Substitution variants of a nanobody against a Paracoccus twin-arginine signal domain protein

A tryptophan flanked by aspartates on one face of a helix marks the site examined here on the twin-arginine translocation signal domain-containing protein from Paracoccus. Neighbouring helices and loops complete the surface. The binder is a nanobody (VHH) of 120 residues. All structures and effects on binding are computed, and none has been tested by experiment.

Target sequence: MKRRDLMRLAPAALVAGAAPPAGAVGVEETPVMKLFREWQPLHQFVCTSASAGMPDEEWNPLHDRVWDIADRIFATPAQTAQDFIAKVICHTVWGEHGLPDEGQNPSLWAEARALIGGAA

Starting nanobody: EVQLLESGGGEVQPGGSLRLSCAASGFKFRYFPMSWYRQAPGKQREWVSVIARNGNTEYAESVKGRFTISRDNAKNTLYLQMSSLRAEDTAVYYCARDPYRPVQDKPDSWGQGTLVTVKP

Predicted complex (target, then binder):
Amino acid sequence: MKRRDLMRLAPAALVAGAAPPAGAVGVEETPVMKLFREWQPLHQFVCTSASAGMPDEEWNPLHDRVWDIADRIFATPAQTAQDFIAKVICHTVWGEHGLPDEGQNPSLWAEARALIGGAA
Amino acid sequence: EVQLLESGGGEVQPGGSLRLSCAASGFKFRYFPMSWYRQAPGKQREWVSVIARNGNTEYAESVKGRFTISRDNAKNTLYLQMSSLRAEDTAVYYCARDPYRPVQDKPDSWGQGTLVTVKP
Repeated sequence: MKRRDLMRLAPAALVAGAAPPAGAVGVEETPVMKLFREWQPLHQFVCTSASAGMPDEEWNPLHDRVWDIADRIFATPAQTAQDFIAKVICHTVWGEHGLPDEGQNPSLWAEARALIGGAA
Repeated sequence: EVQLLESGGGEVQPGGSLRLSCAASGFKFRYFPMSWYRQAPGKQREWVSVIARNGNTEYAESVKGRFTISRDNAKNTLYLQMSSLRAEDTAVYYCARDPYRPVQDKPDSWGQGTLVTVKP
């Protein structure tokens, strides 16, 4: 974000009530993205070598918590394409696991169609 | 505490069928790949099948077309449907949780096993 963009702090965005693009500036995040901000750093600690020395008794509850947050992400309707991308990241762990197909998870792909097509 | 409890083993005639079950508890079952292994008398434990988080499956060549792995995430249960059983399928069958921690590359939890005997 350039300093000029901050100083301009788009009065049209504030006045029009339109949400800026995700990751731009000062917009209240969606419920999915609020959960994803909790998931991402916890997952990055728990599910990488950063936690390799942790005893199982301490590690297991943290791992459960990572996936409790993911359950909440999946149960929360996506409002934006960014929300859907967060769900894909949680499903695949940045591509380490396969993404479910339509037969495996039809509701995920129904959300994708609603977000990308827009035509009801 | 992670627990895996197999059931459904027994004696069967060649060509017969059995369905093995594995009740899982103490962890977020749906976020782990789950596997079946088997150990015949006097032999090393060998991989039979795996089911991924998204439901994708893989099988050892010796069981393809005869065995079907499945999971019910709502019941925290892993299944192995065995058909066209042969004498060489006689073994103790083990449910296994595939590793999730990044420093592990073998199953990190095992059941006690259930015996399948295919009698001539």

Numbering runs sequentially along each chain and follows no antibody scheme. In the starting model, binder CDR1 lies against the helix bearing that tryptophan, W67, and the acidic D64, D68 and D71. CDR2 reaches the target loop from H97 to Q104, while CDR3 meets target C47, T48, D56 and W59. Each mutant is made from, and compared with, the best design so far, called the parent.

In the Y100L/R101F mutant, predicted recognition of the target is poorer, and the parent stays. In the parent's CDR3, Y100 rests against target C47, H63 and W67, while R101 pairs with target D56, lies on W59 and hydrogen-bonds to the backbone of S51, A52 and M54. Phenylalanine cannot supply these polar contacts, but the mutant cannot be placed reliably, and neither swap is tested alone.

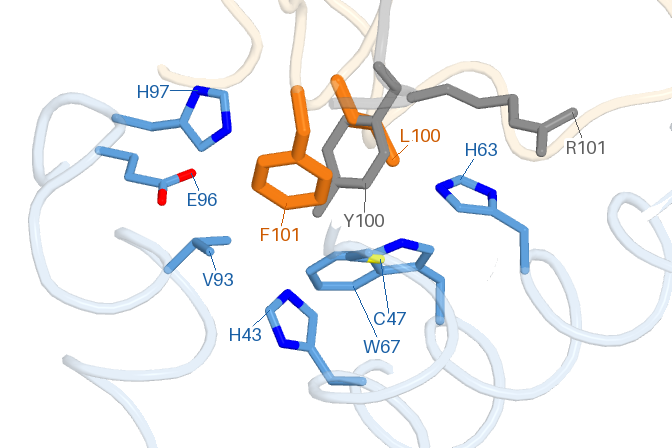
Y100L and R101F laid onto the parent's pose, with old side chains in gray, new ones in orange and target residues, including C47, H63 and W67, in blue. Dashes in these pictures mark polar contacts in a single prediction; some don't hold up in repeat predictions, and the text doesn't count them.

Modelled engagement of the target by the K28Y mutant wanes sharply, and the swap is dropped. Binder K28, in CDR1, lies against target D64 and W67 and forms salt bridges with D68 and D71. The mutant has no dependable pose. A flexible, positive side chain probably suits this acidic helix better than a bulky neutral ring.

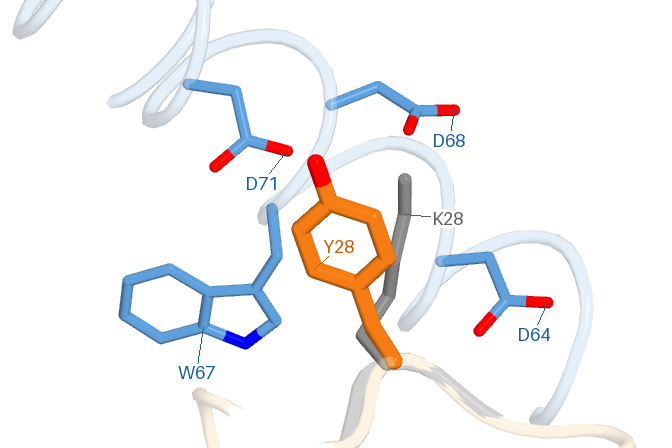
K28Y laid onto the parent's pose beside target D64, W67, D68 and D71.

Compared with the parent, the binder carrying K106E shows a large gain in predicted affinity and becomes the new parent. Neither residue at this CDR3 position touches the target steadily, so direct contacts do not explain the gain. The pose shifts: binder Y31 moves its packing from target D71 to D64 and hydrogen-bonds to D68, and binder F32 reaches target W59. Binder K28 loses both salt bridges, which suggests that its value goes beyond those pairings.

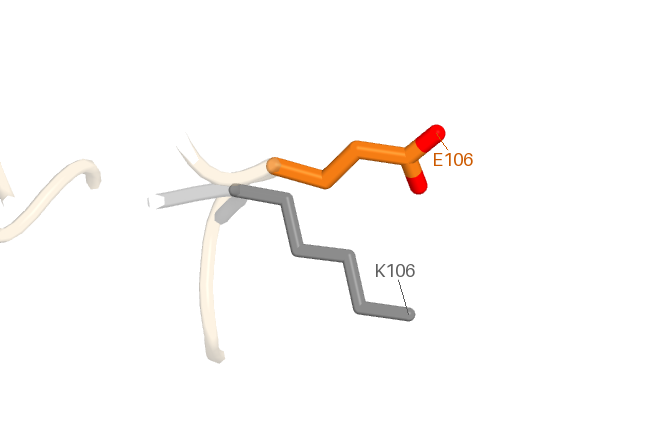
K106E, with the old binder laid onto the new pose and no target residue near enough to draw.

In the A52K mutant, predicted recognition is much poorer, so alanine is retained. Binder A52, in CDR2, sits against target H97, whereas the lysine finds no stable partner. The nanobody shifts, regaining the K28 salt bridges but losing the Y31 contacts with target D64 and D68 and a hydrogen bond from binder N54 to the target H91 backbone. The long side chain seems poorly accommodated in this background.

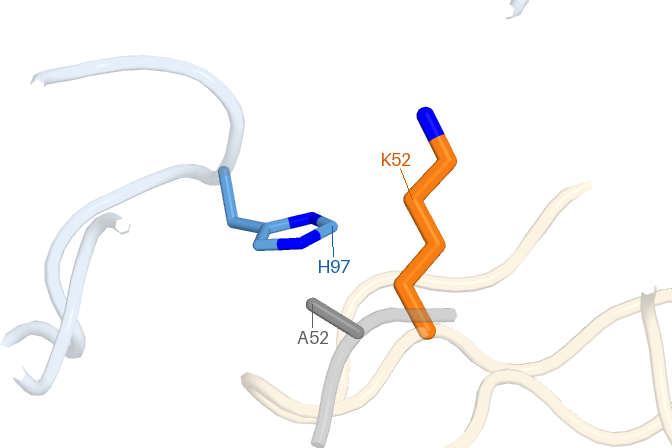
The binder's A52K swap beside target H97.

Computed engagement by the R53Y/P102E mutant falls steeply, and both swaps are discarded. In the parent, R53 of CDR2 lies on target W67, and P102 of CDR3 touches target T48. Removing a positive charge and adding a negative one may be unfavorable at an acidic site, and losing proline may loosen the loop. Without a reliable mutant pose, the cause remains open.

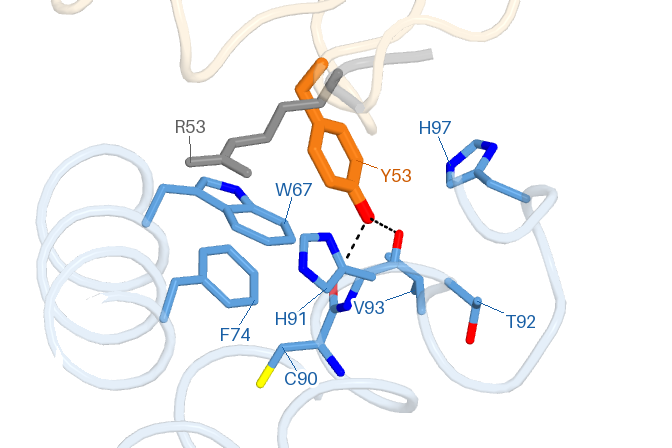
R53Y among target W67, F74, H91 and H97.

Relative to the parent, the binder carrying A52V and P99R gains predicted affinity, and both swaps are carried forward. Binder V52 keeps the contact with target H97. In CDR3, R99 lies on target W59 as the proline did and adds a salt bridge to D56. Binder K28 also recovers its pairing with target D68, and binder N56 and R101 gain hydrogen bonds to the target backbone. Arginine plausibly suits an aromatic ring beside a carboxylate, although its contribution cannot be separated from the valine's.

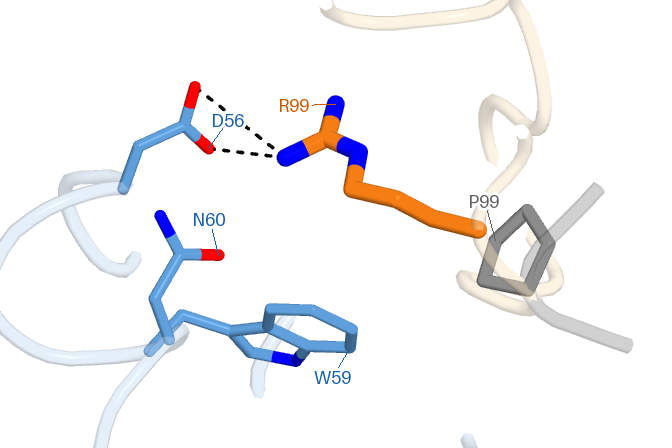
P99R beside target D56, W59 and N60.

In the K28Y/F32N mutant, modelled recognition is far poorer, and the parent stands. The tyrosine touches target D64 but gives up the salt bridge to D68. Binder N32 only grazes target H63, against which F32 was packed. K28Y was damaging by itself earlier, so any added cost of F32N is uncertain.

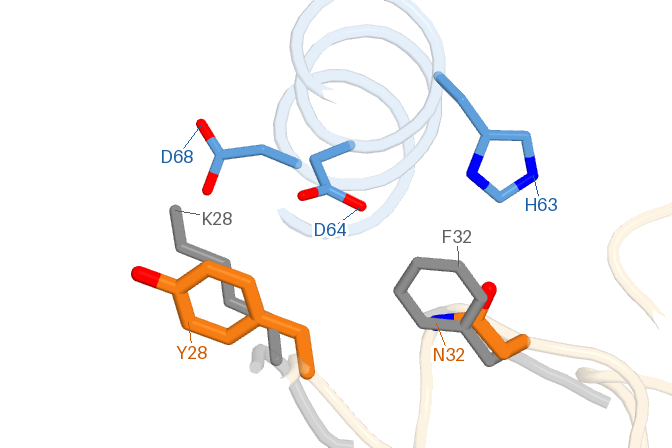
K28Y and F32N with target H63, D64 and D68.

Predicted engagement by the N54Y mutant weakens greatly, and the swap is rejected. Binder N54, in CDR2, hydrogen-bonds to the backbone of target H91 and G98. Tyrosine instead contacts target W67, F74 and H91 and hydrogen-bonds to D71. These new contacts apparently do not compensate for losing a compact amide that fits against the target backbone.

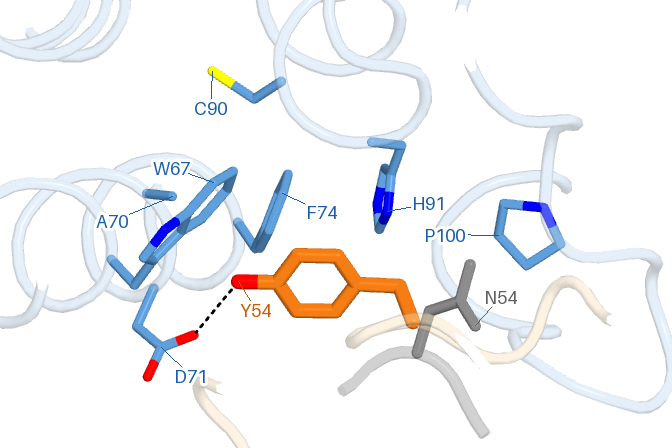
N54Y among target W67, D71, F74 and H91.

Against the parent, the binder carrying P33M and V52K shows essentially no change in predicted affinity, and neither swap is kept. Binder M33 brushes target H97, where proline had no steady contact, and K52 rests on H97 as valine did. In the shifted pose, binder N56 and Y100 gain hydrogen bonds to target Q104 and E96, respectively. Lysine keeps the H97 contact that it lost in A52K, so its effect seems to depend on its surroundings.

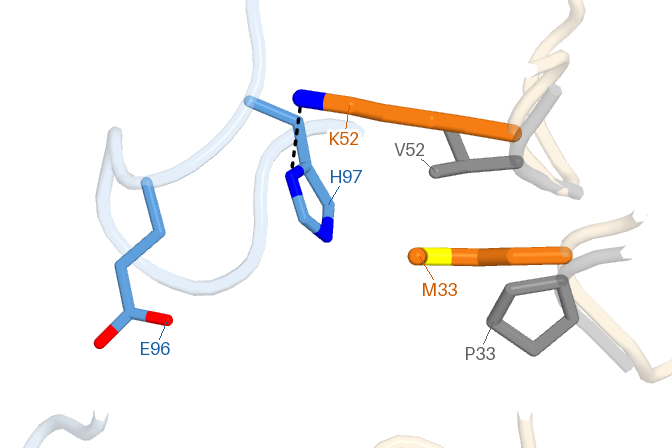
P33M and V52K near target E96 and H97.

In the Y31I/R101V mutant, computed recognition is poorer, leaving the parent in place. Binder I31 lies against target H63, D64 and W67 but lacks the tyrosine's hydrogen bonds to D68 and D71. Binder V101 merely skims target V46, T48 and S49, giving up the arginine's backbone hydrogen bonds and its contacts with D56 and W59. Either loss could contribute, as could the accompanying shift in pose.

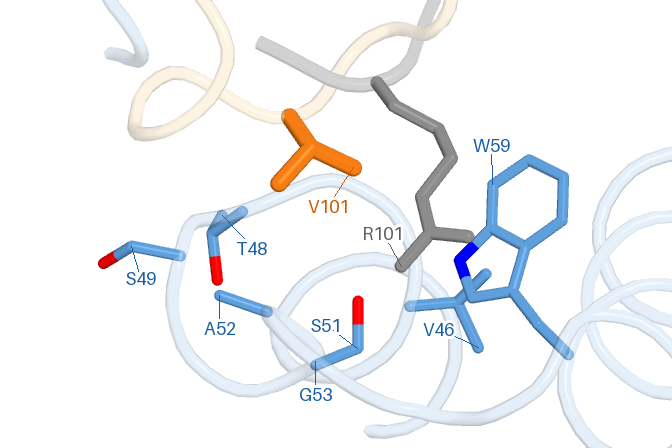
R101V near target V46, T48, S49 and W59.

Modelled engagement by the Y31E/N56S mutant persists about unchanged, and the parent is retained. Binder S56 preserves the asparagine's packing and backbone hydrogen bond at target G98. Binder E31 loses the tyrosine's hydrogen bonds and brings a negative charge close to target D64 and D68. The pose adjusts, and binder K28 switches its salt bridge from D68 to D64, perhaps softening the repulsion.

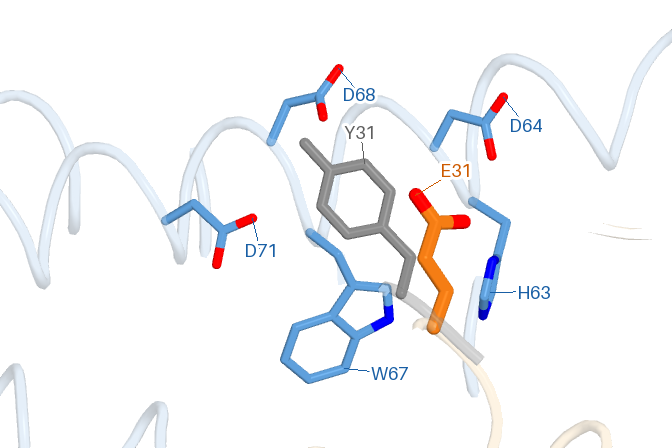
Y31E facing target D64, W67, D68 and D71.

Compared with the parent, the binder carrying G55T and N56L shows a large loss of predicted affinity and is set aside. The backbone of binder G55 hydrogen-bonds to target Q104, whereas T55 bonds to target G98, the former partner of N56. Binder L56 lies on target H97. The neighbouring binder N54 loses both of its bonds to the target backbone, suggesting that the pair distorts this CDR2 turn, possibly because the turn needs glycine's flexibility.

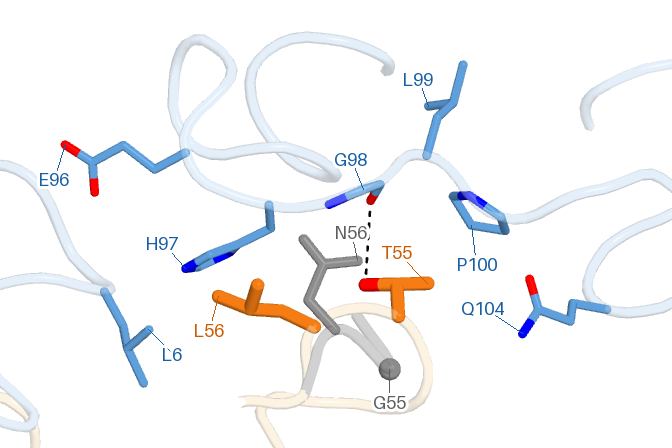
G55T and N56L near target H97, G98 and Q104, with the old binder laid onto the new pose.

In the N56Y/R101I mutant, predicted recognition is intact but no better, so the parent stays. Binder Y56 exchanges a hydrogen bond for broader packing along target H97 to P100. Binder I101 abandons the arginine's partners around target D56 and W59 and meets H97 as the pose shifts. Added packing may offset the lost polar contacts, though the two swaps are not separated.

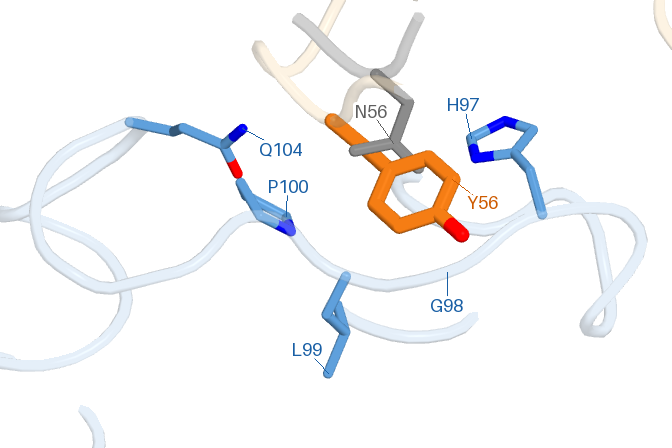
N56Y along target H97, G98, L99 and P100.

Computed engagement by the K28Y/V52T mutant drops sharply, and neither swap is adopted. In the parent, K28 pairs with target D68 and V52 touches target H97, but the mutant yields no trustworthy pose for comparison. The result matches the other K28Y mutants and says little about threonine.

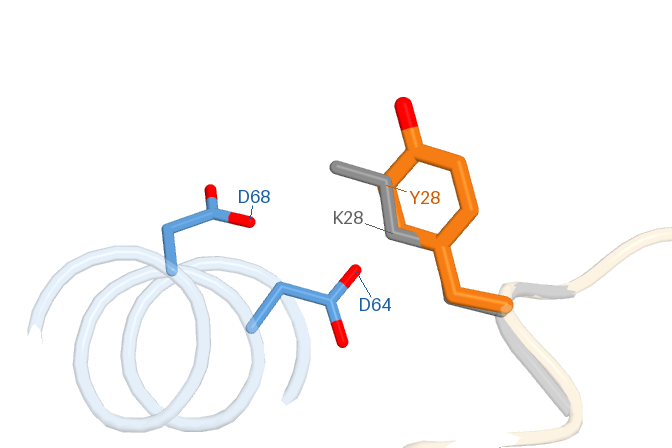
K28Y laid onto the parent's pose beside target D64 and D68.

Relative to the parent, the binder carrying Y31K and R101T loses predicted affinity and is not kept. Binder K31 contacts target D64 and W67 and forms a salt bridge with D68, but binder K28 loses its own bridge to D68 in the shifted pose. Binder T101 rests on target C47 in place of the arginine's polar network. The new lysine may therefore only replace an existing charge pair while CDR3 gives up contacts.

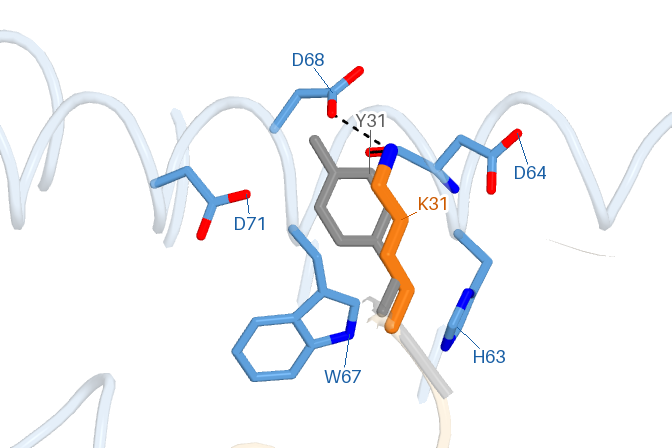
Y31K facing target D64, W67 and D68.

In the Y31N/V52Y mutant, predicted recognition is better, and this design becomes the parent. Binder N31 retains only the contact with target W67, while Y52 lies against target H97, where an aromatic ring may offer more surface than valine. The pose shifts, bringing binder K28, F32 and N54 against target D64, W59 and H91, respectively, while binder N56 and R101 lose hydrogen bonds to the target backbone. Better overall packing is a plausible cause, but neither swap can be credited alone.

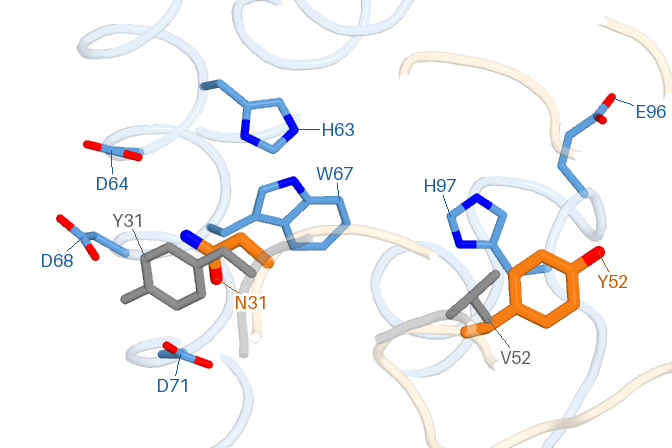
Y31N and V52Y with target D64, W67, E96 and H97.

Modelled engagement by the R53Y/Y100D mutant declines steeply, and the parent is kept. Binder Y53 touches target W67 and H97 but loses the arginine's salt bridge to D71. Binder D100 hydrogen-bonds to target H63 and W67, leaving the C47 and T48 surface that tyrosine covered. In the altered pose, binder R101 takes over target D56 and W59 from R99. Lost charge pairing and lost aromatic packing may both contribute.

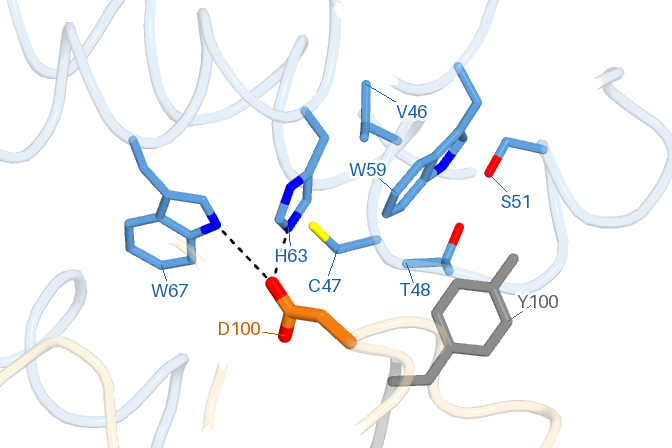
Y100D among target C47, T48, H63 and W67.

The best design overall carries Y31N, A52Y, P99R and K106E relative to the start. Its predicted binding is far better, and its interface is modelled with confidence.

Final nanobody: EVQLLESGGGEVQPGGSLRLSCAASGFKFRNFPMSWYRQAPGKQREWVSVIYRNGNTEYAESVKGRFTISRDNAKNTLYLQMSSLRAEDTAVYYCARDRYRPVQDEPDSWGQGTLVTVKP

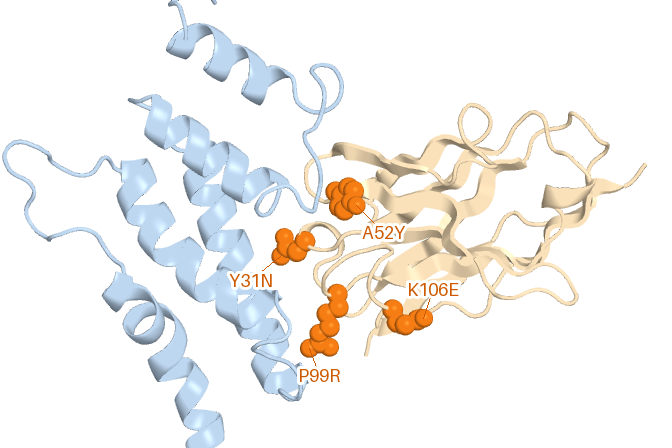
The final complex, with the target in pale blue, the binder in pale orange and side chains that differ from the start as orange spheres.

The predictions favor a binder that meets the target's acidic and aromatic helical face with long, positive side chains: K28 at target D64, R30 at D71, R53 at W67 and D71, and R99 at D56 and W59. Aromatic binder residues cover the adjoining surfaces, with F32 on target W59 and H63, Y52 on H97, and Y100 on C47 and T48. In CDR2, the models favor a compact N54 and G55 turn that hydrogen-bonds to target H91, G98 and Q104. Away from the contacts, they prefer glutamate to lysine at binder position 106. Support is most direct for K28, N54 and E106, while the other preferences rest on paired swaps or, for R30, on contacts alone.

Binder positions 31 and 56 accept varied side chains in some pairings, whereas no mutant lacking R101 improves on its parent. The predictions argue most clearly against tyrosine at binder positions 28 and 54. They also advise caution with lysine at position 52 and with combinations that remove R53, G55 or Y100.